# Edits to a minibinder against a Veillonella magna HNH motif protein

The target is an HNH endonuclease signature motif containing protein from Veillonella magna, possibly a single domain of it.

Target sequence: MRAYGEPHHIYTIGSGGGDIKENLIQLCADCHIAAHAGYVGKNELIEIVAEREGMTSDNVIKANRKAMGYEVEE

Starting binder: SSSESRRLFRRYMREFARLLVRGSPEARRELVRILQRFMEKFSSAYLVMFFDMALRRAVENGISEEEAKRIINRVMREVLRAQMRAAAQ

Folding the sequences together gives this model.
Amino acid sequence: MRAYGEPHHIYTIGSGGGDIKENLIQLCADCHIAAHAGYVGKNELIEIVAEREGMTSDNVIKANRKAMGYEVEE
Amino acid sequence: SSSESRRLFRRYMREFARLLVRGSPEARRELVRILQRFMEKFSSAYLVMFFDMALRRAVENGISEEEAKRIINRVMREVLRAQMRAAAQ
Repeated sequence: MRAYGEPHHIYTIGSGGGDIKENLIQLCADCHIAAHAGYVGKNELIEIVAEREGMTSDNVIKANRKAMGYEVEE
Repeated sequence: SSSESRRLFRRYMREFARLLVRGSPEARRELVRILQRFMEKFSSAYLVMFFDMALRRAVENGISEEEAKRIINRVMREVLRAQMRAAAQ
């Protein structure tokens, strides 16, 4: 199964999104297309990543903001 | 055939739109099933058209665009969870 190529960046590379596990999700073609069209929201993907990583959604968001160079609270 | 495929596409789209308007927990479970059947029968190239048409029809039938999109997002989340769970097993 070689269909999917690169993992999907939840925070896009153009927005400064990092190559960290908290920002990457492998999507099937349908889900990838739906995400680009706005039919899968960022919050939904963050929740999936949080479940996968055993983190809270807030901590997934914080990890991403830190990687993007934003100041995060303690 | 292409006529048969077009009829099936519209049948799934109309049923999906009807369930978006209803919005109950049972309707949401059925939305997931219909979407999974759609994805099995149609190329991913048709998915955005399917959502756009179903959304427009649902809005015409009384649900706000925001609410319909929120339901679609949640349905897609459930589809994604199911795919990722299957891949992990």

All structures and effects on binding described here are computed, not measured.

## Trial 1: I72H

Owing to I72H, the complex is predicted to weaken relative to the starting design. Binder Ile72, in helix 4, rests against target Tyr39, whereas histidine hydrogen-bonds to that residue's backbone. Binder Leu55 gains contact with the tyrosine, but binder Ser44, Met76 and Leu80 each lose a contact. The polar bond apparently does not repay the lost packing, and the starting design remains the incumbent.

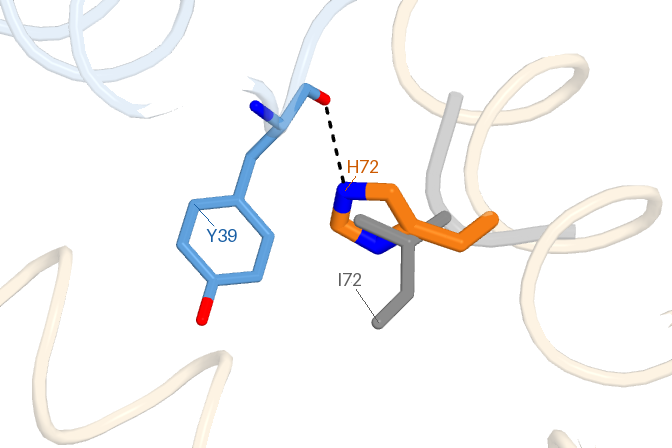
I72H beside target Tyr39, with the old side chain in gray, the new one in orange and target residues in blue. Dashes in these pictures mark polar contacts in a single prediction; a bond that most other predictions lack is treated as absent in the text.

## Trial 2: A45V

If A45V is introduced, predicted binding stays about the same. Neither alanine nor valine at this helix 3 position touches the target consistently, so the added bulk seems to have nothing to engage. The edit is not kept.

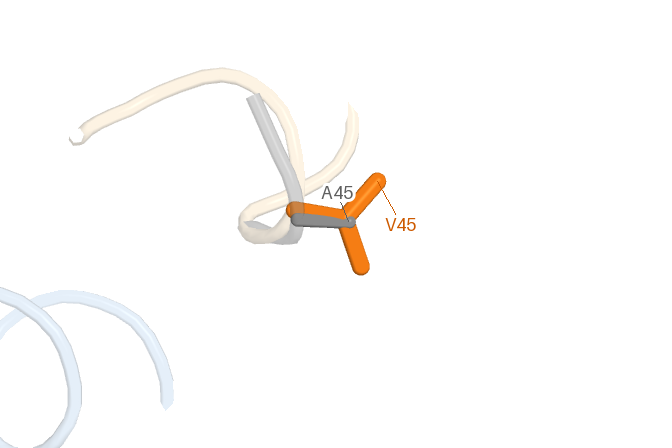
A45V, with no target residue near enough to be drawn.

## Trial 3: A45L + L80F

Should the binder carry A45L + L80F, its predicted affinity falls sharply, and no reliable binding geometry emerges. Binder Ala45 has no steady contact, but Leu80 in helix 4 nestles against target Leu27, Cys31 and Ile48. A rigid phenyl ring may fit this patch poorly, although Leu45 could also contribute. Both edits are dropped.

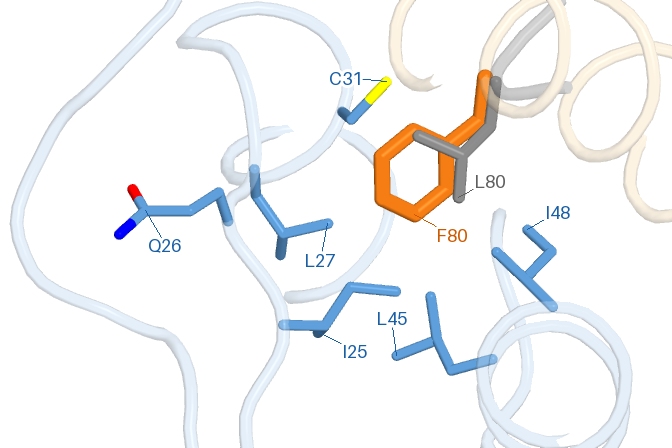
L80F among target Ile25, Gln26, Leu27, Cys31, Leu45 and Ile48.

## Trial 4: V48F + F51I

Assuming the binder acquires V48F + F51I, the modelled complex is far less stable, with no dependable placement of the binder. In helix 3, Val48 meets target Ala37 and Phe51 lies against target Tyr39. Phenylalanine may crowd the first site, or the shorter, branched isoleucine may serve the second poorly. Neither is retained.

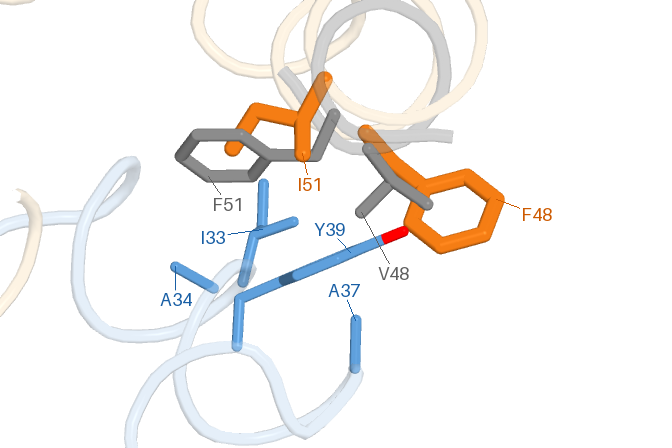
V48F + F51I near target Ile33, Ala34, Ala37 and Tyr39.

## Trial 5: V48Y + F51W

Owing to V48Y + F51W, the predicted complex weakens greatly, and its arrangement is uncertain. The binder side chains facing target Ala37 and Tyr39 both grow. This trial and the previous one share an aromatic residue at binder position 48, which suggests limited room there, though neither isolates that edit. The incumbent stands.

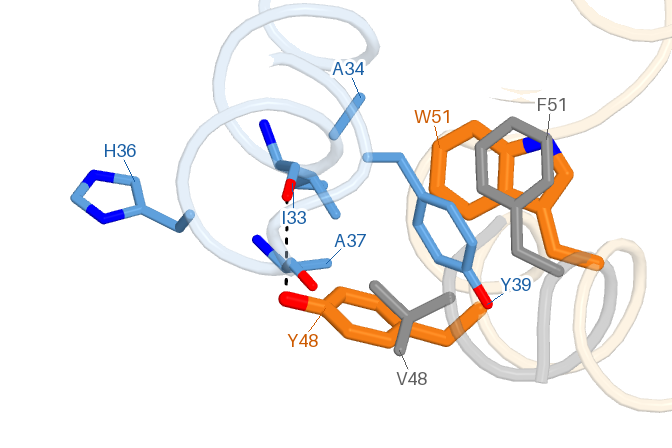
V48Y + F51W near target Ile33, Ala34, His36, Ala37 and Tyr39.

## Trial 6: N73Q + E78D

If N73Q + E78D is introduced, binding is predicted to improve. Binder Asn73, in helix 4, hydrogen-bonds to the backbone of target Val40 and touches target Glu44. Glutamine, one methylene longer, bonds instead to the backbone of target Gly38 and lies along Tyr39, Val40, Gly41 and Glu44. Binder position 78 has no steady contact before or after, so the closer fit to the target loop is the likelier, though unproven, cause.

Elsewhere, binder Val48, Met84 and Arg85 gain contacts with target Ile33, Arg52 and Glu51, respectively, while binder Arg81 and Gln83 each lose one. Both edits enter the incumbent.

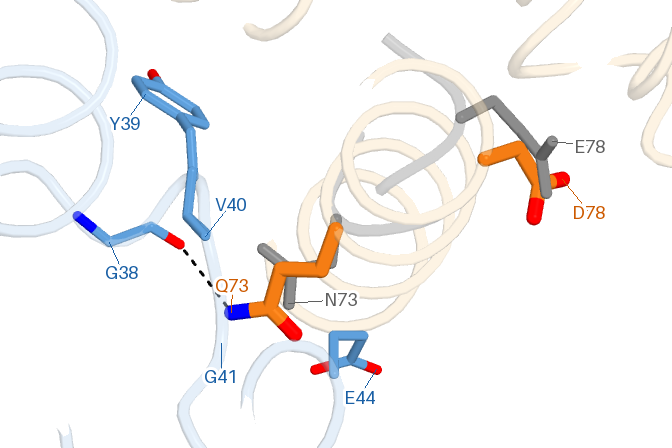
N73Q + E78D with target Gly38, Tyr39, Val40, Gly41 and Glu44.

## Trial 7: Q73M + M76Q

Should the binder carry Q73M + M76Q, its computed affinity drops steeply, and the binder cannot be placed with confidence. Methionine at 73 cannot form glutamine's hydrogen bond to target Gly38. Glutamine at 76, also in helix 4, brings a polar amide to where methionine covers target Val40. Either mismatch could be responsible, and both edits are discarded.

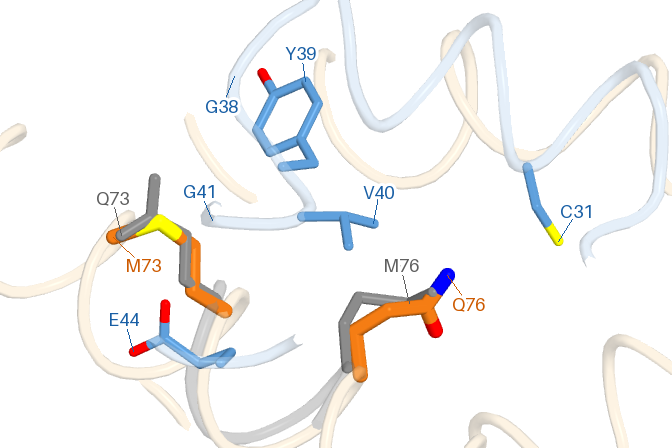
Q73M + M76Q with target Cys31, Gly38, Tyr39, Val40, Gly41 and Glu44.

## Trial 8: I72K + M84H

Assuming the binder acquires I72K + M84H, the complex is expected to be much less stable, and no trustworthy model of it results. Lysine puts a charge where binder Ile72 meets target Tyr39. Further along helix 4, histidine replaces a flexible methionine lying against target Ile48, Glu51 and Arg52. Nonpolar contact may suffer at either site. The incumbent is unchanged.

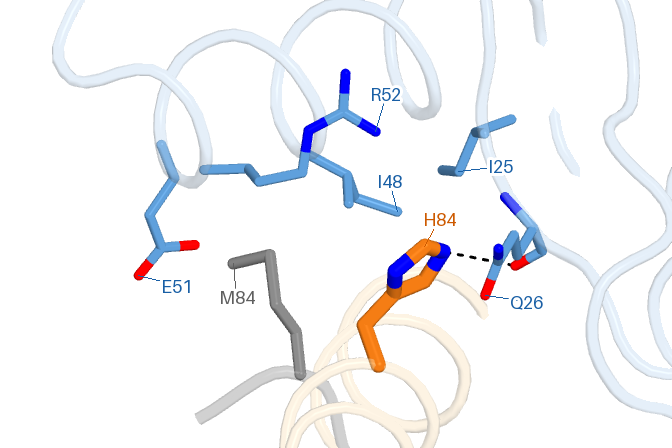
M84H near target Ile25, Gln26, Ile48, Glu51 and Arg52.

## Trial 9: F51M + M84R

Owing to F51M + M84R, the complex is predicted to strengthen. Binder Met51 preserves the contact phenylalanine makes with target Tyr39, and binder Leu55 joins it. Binder Arg84 keeps contact with target Ile48 and Arg52, plausibly through its long aliphatic stem, although its charge sits close to the like charge of Arg52.

Binder Arg74 gains a salt bridge to target Glu47, while binder Arg85 loses its bridge to target Glu51 and binder Gln73 its contact with target Val40. These mixed changes credit neither edit alone, and both are carried forward.

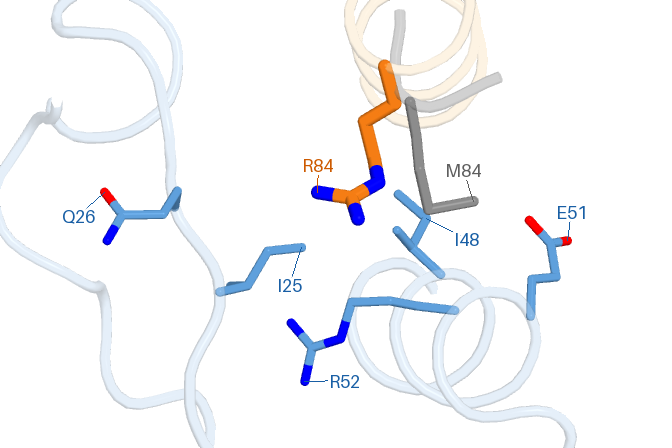
M84R near target Ile25, Gln26, Ile48, Glu51 and Arg52.

## Trial 10: R77K + R81K

If R77K + R81K is introduced, predicted binding weakens greatly. The lysines in helix 4 retain the arginines' salt bridges, from position 77 to target Glu47 and from position 81 to target Glu47 and Glu51, and both touch target Ile48. Binder Arg74, however, loses its bridges to target Glu44 and Glu47. Arginine's broad guanidinium group may suit this acidic surface better, but the contacts explain the size of the loss only partly. The arginines stay.

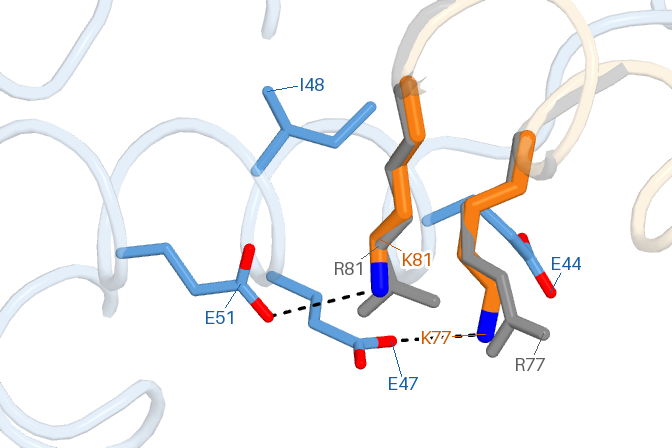
R77K + R81K facing target Glu44, Glu47, Ile48 and Glu51.

## Trial 11: E30R

Should the binder carry E30R, its predicted affinity holds roughly steady. Binder position 30, in helix 2, makes no lasting target contact with either side chain, which probably explains why reversing its charge matters so little. The incumbent keeps glutamate.

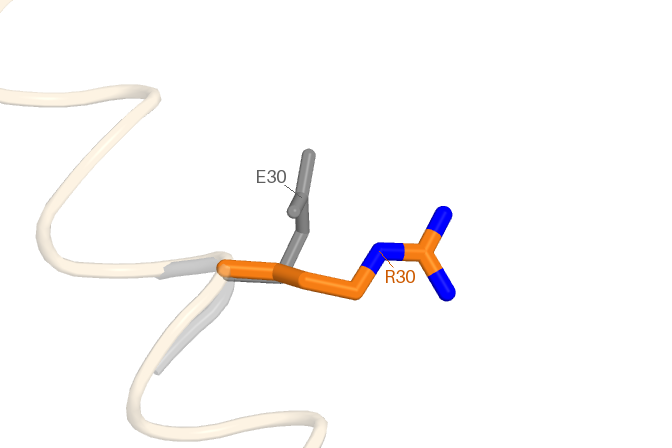
E30R, with no target residue within drawing range.

## Trial 12: L55Y

Assuming the binder acquires L55Y, the modelled complex is less stable. Binder Leu55, in helix 3, sits against target Tyr39, which the new tyrosine only grazes. Binder Lys69 picks up a contact with Tyr39, while binder Ser44 loses target Ala29. The larger ring apparently fits less closely than leucine, and the edit is set aside.

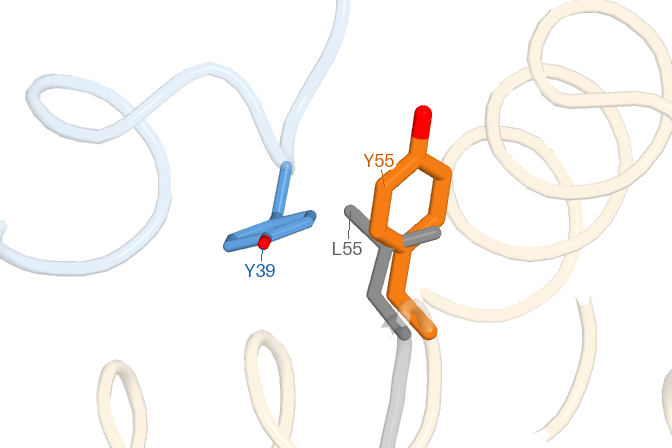
L55Y beside target Tyr39.

## Trial 13: L47I

Owing to L47I, the computed complex strengthens. Binder Leu47, in helix 3, touches target Asp30; isoleucine keeps that contact and adds target Ile33. Moving the branch closer to the backbone seems to improve nonpolar packing without adding bulk. The close approach of like charges between binder Arg84 and target Arg52 also disappears, which may help. The edit joins the incumbent.

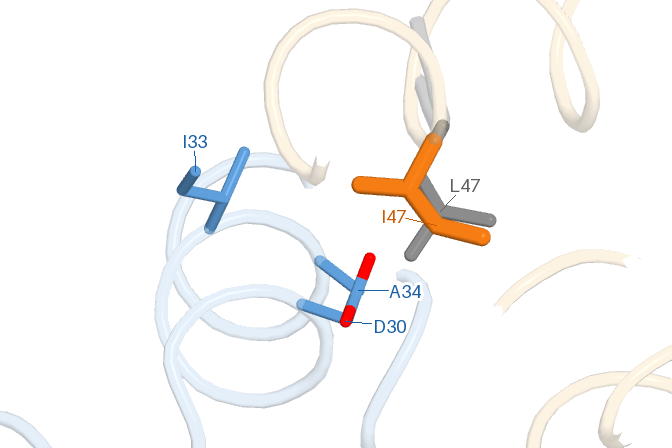
L47I with target Asp30, Ile33 and Ala34.

## Trial 14: Q83Y

If Q83Y is introduced, binding is expected to weaken. Binder Gln83, in helix 4, only brushes target Cys28 and Cys31, whereas tyrosine makes firm contact with Cys28. However, binder Arg84 again approaches the positive charge of target Arg52, and this repulsion may outweigh the added packing. Glutamine is retained.

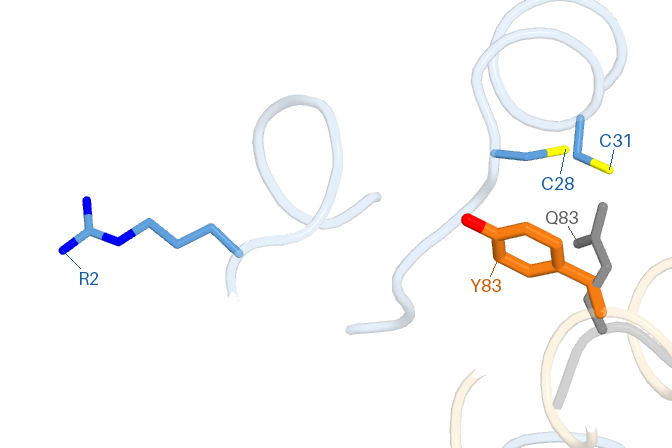
Q83Y near target Arg2, Cys28 and Cys31.

## Trial 15: Q73V

Should the binder carry Q73V, its predicted affinity falls markedly. Binder Gln73 hydrogen-bonds to the backbone of target Gly38 and rests on Tyr39 and Gly41. Valine, short and nonpolar, touches only target Glu44, and binder Leu55 also loses target Tyr39. This single edit supports the inference that position 73 needs both reach and a hydrogen-bonding group. It is not adopted.

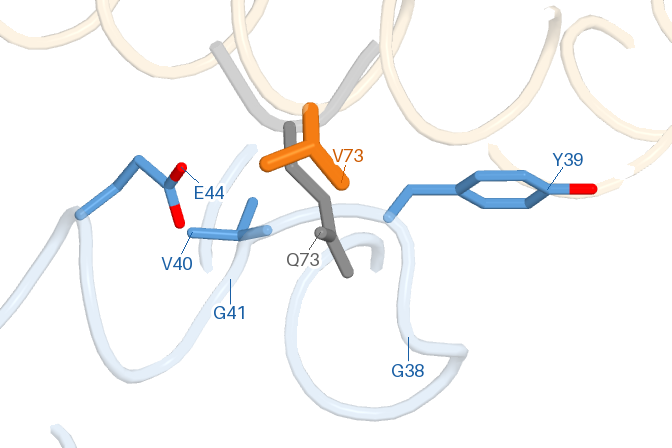
Q73V with target Gly38, Tyr39, Val40, Gly41 and Glu44.

## Trial 16: L80Y + R84Y

Assuming the binder acquires L80Y + R84Y, the complex is predicted to be less stable. Binder Leu80 contacts target Leu27 and Cys31. Tyrosine gives up Cys31 but keeps Leu27, reaches Ile25 and Ile48, and hydrogen-bonds to the backbone of Gln26, so a ring can be accommodated here. Binder Tyr84 touches target Met1, forfeiting the salt bridge to target Glu51 and the contact with target Arg52 that arginine makes in the incumbent. Those losses may outweigh the gains, which include binder Gln73 regaining target Val40. Neither edit is kept.

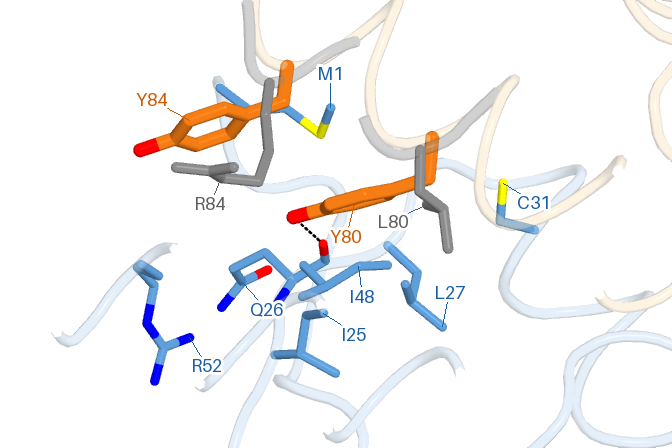
L80Y + R84Y among target Met1, Ile25, Gln26, Leu27, Cys31, Ile48 and Arg52.

## Trial 17: S43G + Q73D

Owing to S43G + Q73D, the predicted complex weakens severely, leaving the binding geometry in doubt. Binder Ser43, in a loop, only skims target Asp30, and glycine may loosen that loop. Aspartate at 73 lacks the amide donor that bonds to target Gly38 and brings negative charge near target Glu44. Given Q73V, position 73 is the likelier cause, though it is not isolated here. Both edits are dropped.

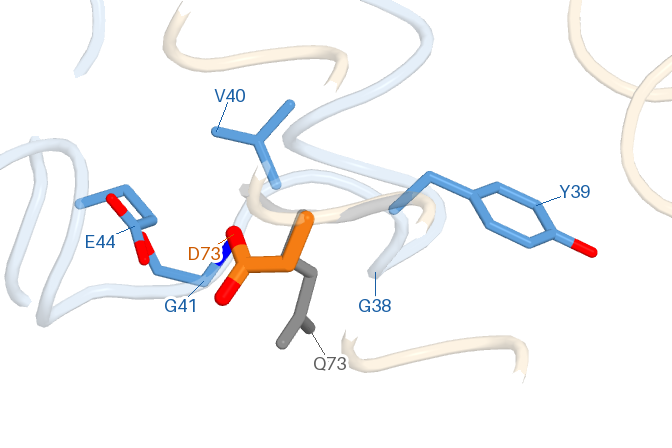
Q73D with target Gly38, Tyr39, Val40, Gly41 and Glu44.

## Final design

The best design carries L47I + F51M + N73Q + E78D + M84R. It is predicted to bind far better than the starting design, and its interface is modelled with confidence.

Final binder: SSSESRRLFRRYMREFARLLVRGSPEARRELVRILQRFMEKFSSAYIVMFMDMALRRAVENGISEEEAKRIIQRVMRDVLRAQRRAAAQ

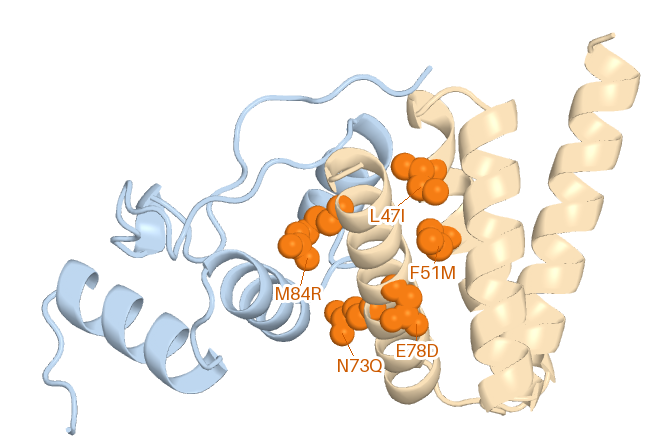
The final complex, with the target in pale blue, the binder in pale orange and side chains that differ from the start as orange spheres.

## What the predictions favor

Binder helices 3 and 4 carry most of the interface. Around target Tyr39, the predictions favor nonaromatic, nonpolar side chains (binder Met51, Leu55 and Ile72), accompanied by a hydrogen bond from binder Asp52. At binder position 73 they favor glutamine, whose amide reaches the backbone of target Gly38.

Along the target stretch from Leu27 to Val40, the preferred packing comes from binder Ile47, Val48, Met76 and Leu80, with binder Met39 and Ser44 against target Asp30. Facing target Glu47 and Glu51, the predictions favor arginine at binder positions 77, 81 and 84, with the last keeping its charge clear of target Arg52.

They disfavor histidine at binder position 72, valine at 73, tyrosine at 55 or 83, and lysines at both 77 and 81. Paired edits also argue, less directly, against aromatic rings at 48 and 80 and against methionine or aspartate at 73. The single edits at binder positions 30 and 45, which lack steady target contacts, make little predicted difference.